Designing a minibinder for a bacterial DUF2283 domain-containing protein

The starting design is an 89-residue minibinder that lays helices 1 and 3 against a largely hydrophobic surface of its target, a bacterial DUF2283 domain-containing protein. Helix 2 adds a smaller patch of aromatic contact. All structures here are computed, so every effect on binding is a prediction rather than a measurement.

Target sequence: MKVKYFEDTDTAYVELLDKPVFETREISENILIDVDEKGNLVSMTIEHAKENAGLWEFSYQEIPHRETA

Starting binder sequence: SIHLNRREQKELRNVIGLYFSLSLWYIVQADALAEQGEPEEVVEFFVSKARETNEIIRTLAQYSDDKDIFFQILGLWEEGLDKIQARFN

Predicted structure:
């Protein structure tokens, strides 16, 4: 699985299989999937990836930390 | 047993989509930290968060008309996490 993030369009592209894409479908407002002729997932596009950042934002200080030990 | 109407199905798919985005972010962080040589404990935190998020998705997806595709994505997310953890065996 390879993930590419395109900051200018706020889009994450996920490469899952090295196969030709037969069809692209929208499965939610922010997710497109690419499938092969057999219906296997080949790749995904996740739009507005950072715009949803209220769930994506990570603060390292809010987890059990090793740095104070 | 729970039947969702068309509007509820749409809202469920969108909520599932947000959780997939969150889980992917955790996976990407775990992979990046492992590649940077960070300690196993740090990497495992993100792997654990991704797996927790994936379980939320699994619970929600069983009520979706599109559950088969969501379960396929979950399988690929879990496989990615397994590969990250394998770096520490």

Every change is made in the binder. Each trial is compared with the parent, meaning the best design so far, and its changes carry forward only if it improves on that parent.

1. Q: What does Q72S in helix 3 do? A: It is expected to reduce affinity. Binder Gln72 only grazes target Gly39, Asn40 and Leu41, and the serine variant cannot be placed reliably. Serine may be too short to reach this target loop.

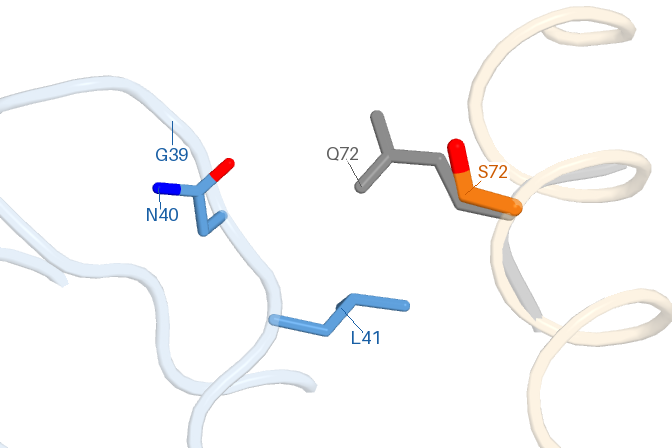
Q72S laid onto the parent's pose, with the old side chain gray, the new one orange and target Gly39, Asn40 and Leu41 blue. Dashes in these pictures mark polar contacts in a single prediction; the text goes by what most predictions agree on, which may be fewer bonds.

2. Q: How do S21W and W25I in helix 1 fare together? A: Predicted affinity falls. Binder Ser21 hydrogen-bonds to target Asn30, while binder Trp25 has no consistent partner. The variant's placement is uncertain. Trading a small hydroxyl for a bulky ring could be costly, but the two changes are not separated here.

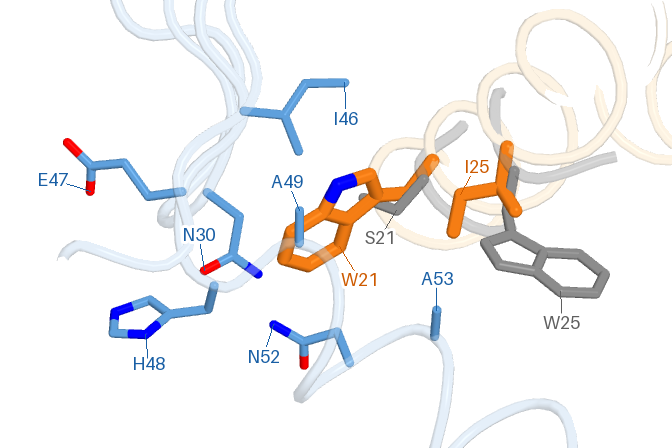
S21W and W25I, with target residues including Asn30, Ile46 and Asn52.

3. Q: What about S21Y alone? A: The result is a predicted loss. No dependable binding arrangement emerges, but tyrosine probably gives up serine's hydrogen bond to target Asn30 and may be too large for the space.

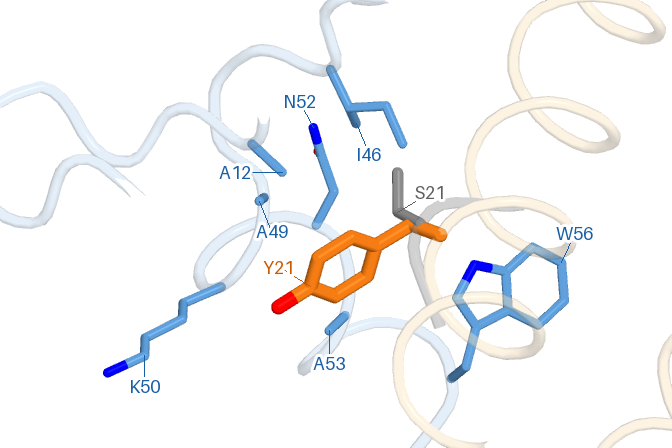
S21Y, with target residues including Ile46, Ala49, Asn52 and Trp56.

4. Q: What follows from G17R in helix 1 with L76V in helix 3? A: Predicted affinity falls sharply. Binder Gly17 lies just within reach of target Ser28, Asn30 and Ile31, and binder Leu76 rests against target Leu16 and Leu41. Arginine may crowd the first site while the shorter valine underfills the second, though there is no trustworthy model of the complex to confirm either.

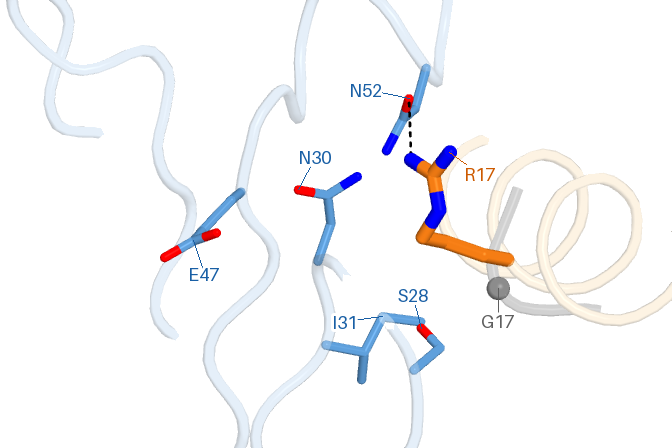
G17R, with target residues including Ser28, Asn30 and Ile31.

5. Q: How does G17S perform with F46Y in helix 2? A: The pair is expected to reduce affinity. Serine adds a side chain where binder Gly17 skims the target, and tyrosine adds a hydroxyl to the ring that meets target Phe58. The new contacts are unresolved, and either addition could be responsible.

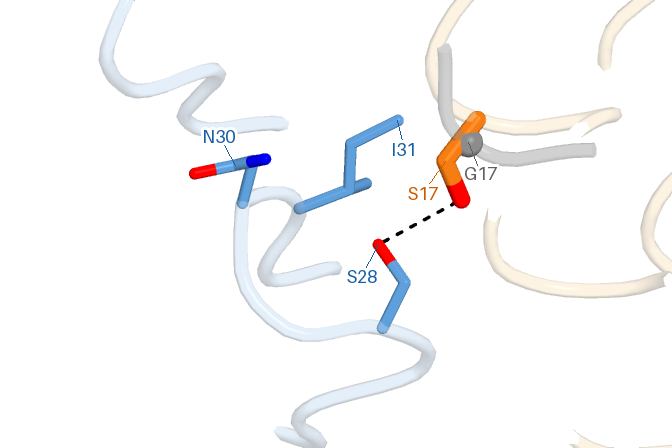
G17S, with target Ser28, Asn30 and Ile31.

6. Q: What happens when G17K is paired with F45I in helix 2? A: There is a large predicted loss. Binder Phe45 leans on target Phe58 in the parent, and the variant has no well-defined position. As with arginine, a long, charged side chain replacing binder Gly17 may keep helix 1 from settling, although losing the ring could also matter.

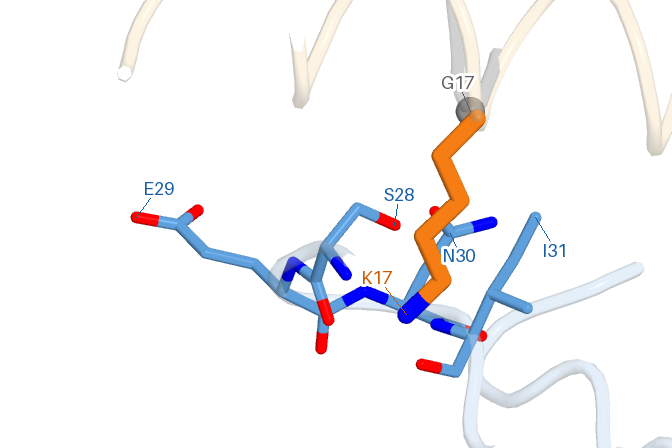
G17K laid onto the parent's pose, with target Ser28, Glu29, Asn30 and Ile31.

7. Q: What do F45H and F46W do in helix 2? A: Predicted affinity is about unchanged. Both phenylalanines contact target Phe58, whereas neither replacement keeps a consistent partner. Binder Tyr26 gains a hydrogen bond to target Glu57. Either that bond compensates or the aromatic patch contributes little. The parent is retained.

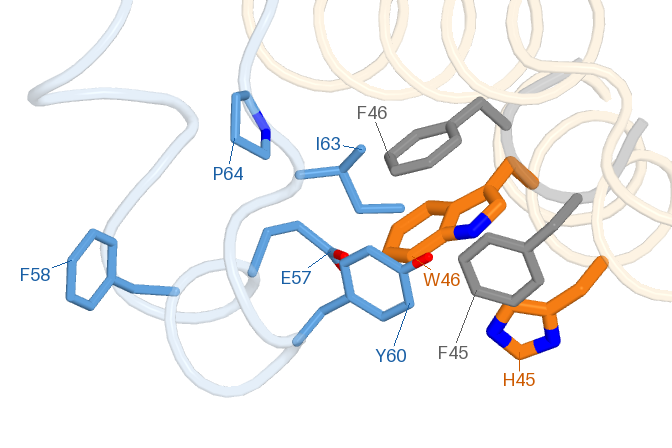
F45H and F46W, with target residues including Glu57, Phe58 and Pro64.

8. Q: What is the effect of L22D in helix 1? A: It brings a predicted loss. Binder Leu22 lies against target Trp56. Where the variant sits is unclear, but a short, charged aspartate is probably a poor substitute beside that ring, since shielding a charge from water is costly.

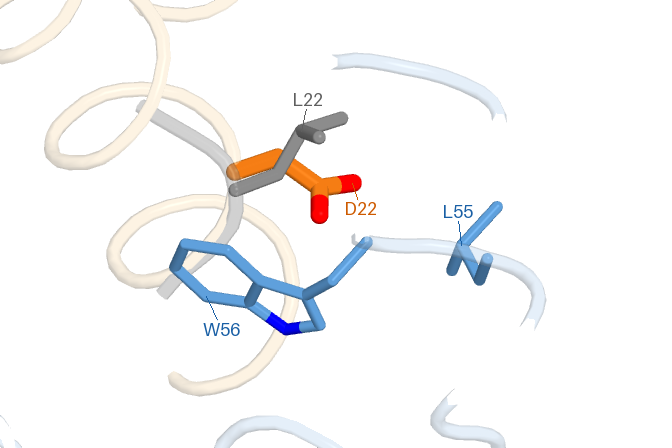
L22D, with target Leu55 and Trp56.

9. Q: How does N14R in helix 1 fare with Q72I? A: Together they are expected to reduce affinity greatly. Binder Asn14 hydrogen-bonds to target Glu29, including its backbone, and binder Gln72 borders the target loop around Gly39. Both amide side chains are removed, which may explain the result, but the variant's contacts cannot be assigned.

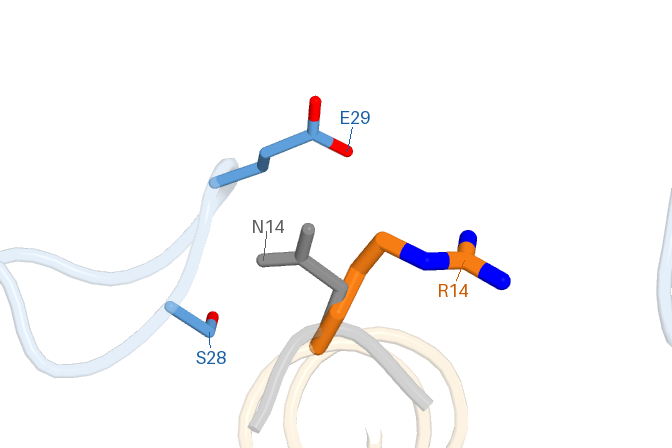
N14R, with target Ser28 and Glu29.

10. Q: And N14K on its own? A: Predicted affinity falls. Lysine might seem a natural partner for the acidic target Glu29, yet the variant finds no convincing fit. The geometry of asparagine's hydrogen bonds may matter more than an opposite charge.

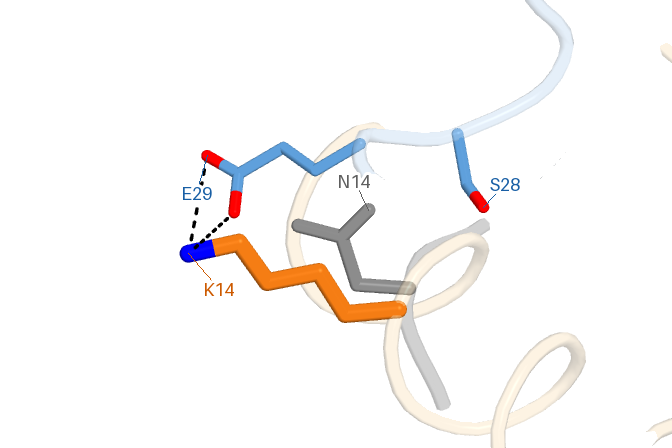
N14K, with target Ser28 and Glu29.

11. Q: What do F20V and S21I do in helix 1? A: They give a large predicted gain. Binder Val20 keeps the contact phenylalanine made with target Ile31. Binder Ile21 exchanges serine's hydrogen bond to target Asn30 for packing among target Ile31, Ile46, Ala49, Asn52 and Ala53. Elsewhere, binder Asp66 gains a salt bridge to target Arg25, binder Ile69 reaches target Ile27, and binder Gln72 hydrogen-bonds to the backbone of target Gly39. Binder Asn14 loses its packing against target Glu29 but keeps the backbone bond. Filling a mostly nonpolar hollow with isoleucine is a plausible explanation, though neither change is tested alone. This variant becomes the parent.

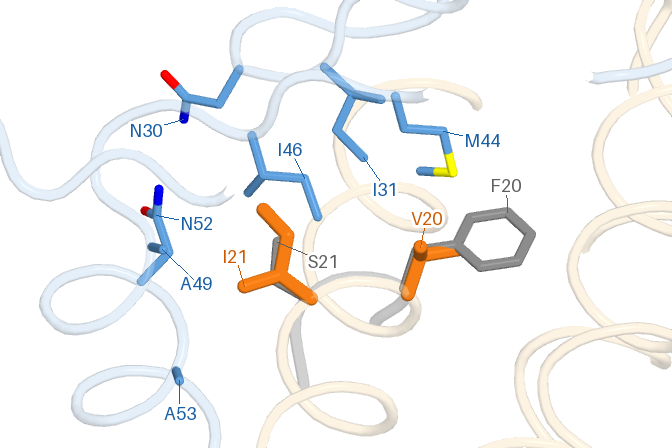
F20V and S21I, with target residues including Ile31, Ile46, Ala49, Asn52 and Ala53.

12. Q: What does Q72I do in this parent? A: Predicted affinity falls steeply. Binder Gln72 now hydrogen-bonds to the backbones of target Gly39 and Leu41. Isoleucine still touches target Leu41, but its side chain can form neither bond. The binder also shifts, so its Asp66 loses target Arg25 and its Phe70 loses target Ile27. The amide appears to help hold helix 3 in place.

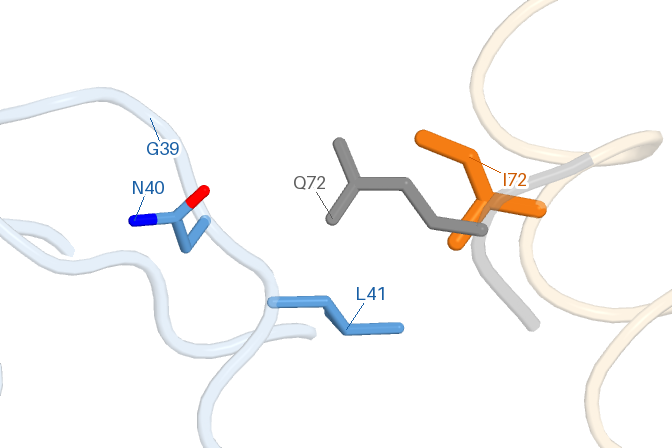
Q72I, with target Gly39, Asn40 and Leu41.

13. Q: How do N14G and L24V in helix 1 compare with the parent? A: The predicted loss is large. Glycine gives up the hydrogen bond to the backbone of target Glu29 and only brushes target Ser28. Binder Leu24 sits against target Met1, whereas valine makes just a glancing contact with target Ile46. The salt bridge to target Arg25 also disappears. Both shortened side chains may contribute, and glycine can also destabilize a helix.

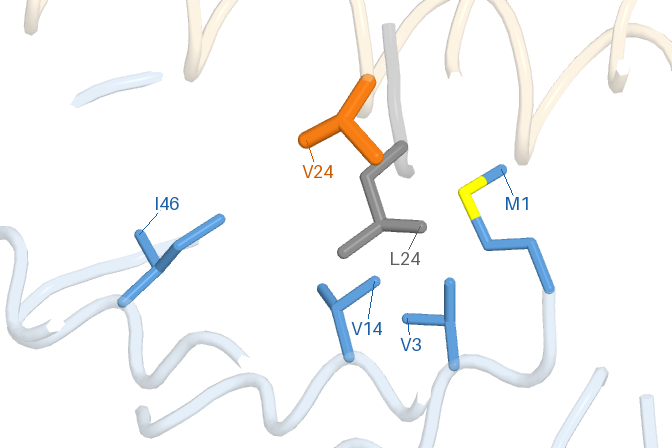
L24V, with target Met1, Val3, Val14 and Ile46.

14. Q: What comes of G17V with L22W in helix 1? A: They are expected to reduce affinity substantially. Binder Gly17 passes close to target Ser28 and Ile31, and binder Leu22 meets target Ala53 and Trp56. Extra bulk at either site could obstruct the fit, though the modelled complex is too uncertain to say which.

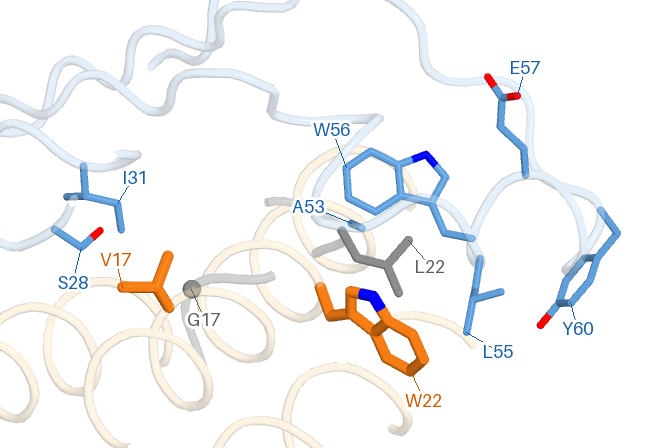
G17V and L22W, with target residues including Ser28, Ile31, Ala53 and Trp56.

15. Q: What is the effect of V28R in helix 1? A: Predicted affinity falls. Both valine and arginine contact target Val3, so the contacts do not explain the difference. A charge may be unwelcome beside this nonpolar strand residue.

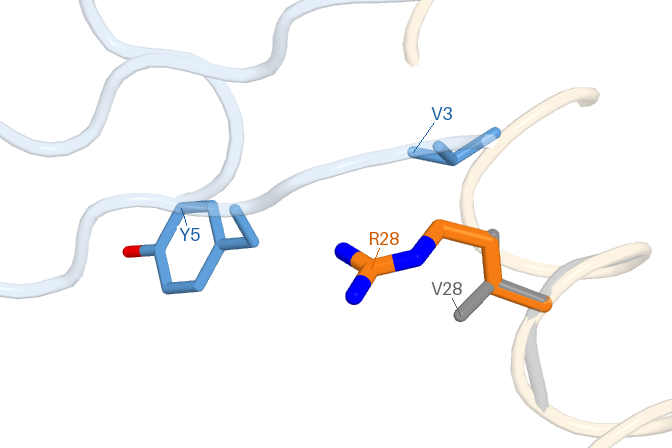
V28R, with the parent laid onto the new pose and target Val3 and Tyr5 shown.

16. Q: How do I69W and W77V in helix 3 fare? A: A large predicted loss follows. Binder Ile69 fits against target Ile27 and Ile33, while binder Trp77 spans target Met1, Val14 and Met44. The variant cannot be positioned with confidence. It may overfill the first site, leave a gap at the second, or both.

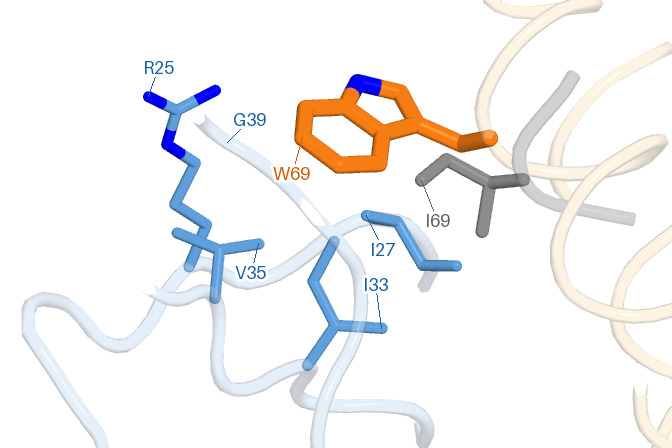
I69W, with target residues including Arg25, Ile27 and Ile33.

17. Q: What happens with I21Y in helix 1 and E52M in helix 2? A: Predicted affinity falls markedly. Tyrosine reaches target Trp56 and hydrogen-bonds to the backbone of target Ala49, but loses isoleucine's contact with target Ile31. Binder Leu18 also parts from target Asn52. Binder position 52 has no lasting target contact before or after. Together with trial 3, this suggests that a large ring fits poorly at binder position 21, even when it adds a hydrogen bond.

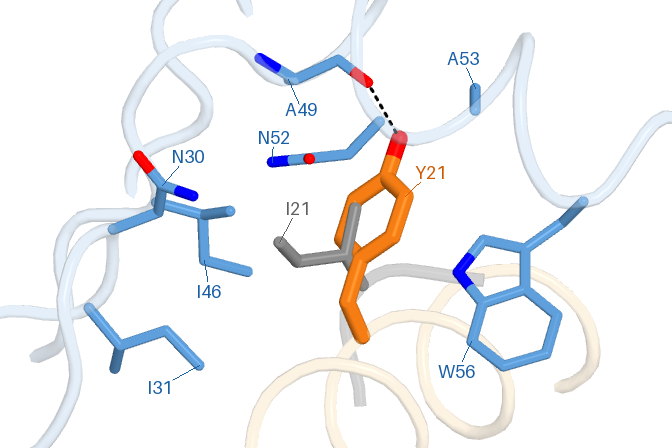
I21Y, with target residues including Ile31, Ala49, Asn52 and Trp56.

18. Q: What does V20S in helix 1 do? A: It is expected to reduce affinity sharply. Serine loses valine's contact with target Ile31, and neighbouring binder Ile21 no longer meets target Ala49. This site seems to need a nonpolar side chain, which both valine and phenylalanine supply.

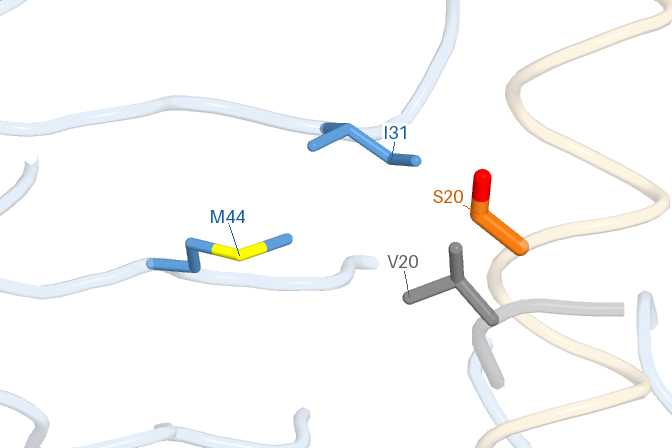
V20S, with target Ile31 and Met44.

19. Q: What is the effect of L76F in helix 3? A: Predicted affinity rises sharply. In this parent, binder Leu76 rests on target Leu16, whereas phenylalanine covers target Leu16, Leu17 and Leu41. Binder Phe45 also gains contact with target Pro64, while binder Ile21 loses target Ala49. The broader ring probably fills the leucine cluster more completely, and the change is kept.

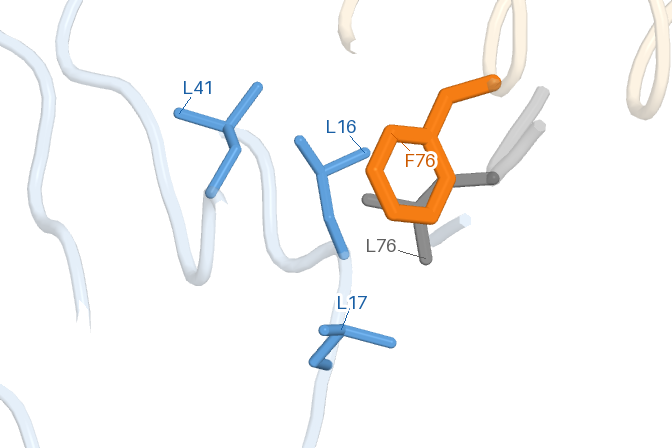
L76F, with target Leu16, Leu17 and Leu41.

The best design overall carries F20V, S21I and L76F. Its interface is modelled with confidence, and the combined changes are expected to enhance affinity greatly over the start.

Final binder sequence: SIHLNRREQKELRNVIGLYVILSLWYIVQADALAEQGEPEEVVEFFVSKARETNEIIRTLAQYSDDKDIFFQILGFWEEGLDKIQARFN

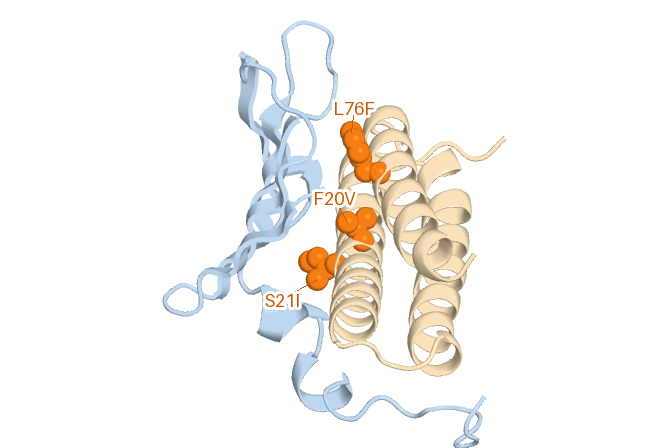
The final complex, with the target pale blue, the binder pale orange and the side chains from F20V, S21I and L76F as orange spheres.

For this target, the predictions favor a hydrophobic face with side chains sized to each site. On binder helix 1, that means valine at 20 against target Ile31 and isoleucine at 21 among target Ile31, Ile46 and Asn52, with binder Leu22, Leu24 and Val28 retained. On helix 3, it means phenylalanine at 76 for the target's leucine cluster. Binder Ile69 and Trp77 also look worth keeping, though they are only tested together. Around this core, the predictions favor the amides of binder Asn14 and Gln72, which hydrogen-bond to the backbone of target loops. Binder positions 45 and 46 appear more tolerant.

In the binder, the predictions argue against large rings at 21, serine at 20, aspartate at 22, arginine at 28 and replacing either amide. Glycine remains the safest choice at 17, although every replacement there comes with a second change.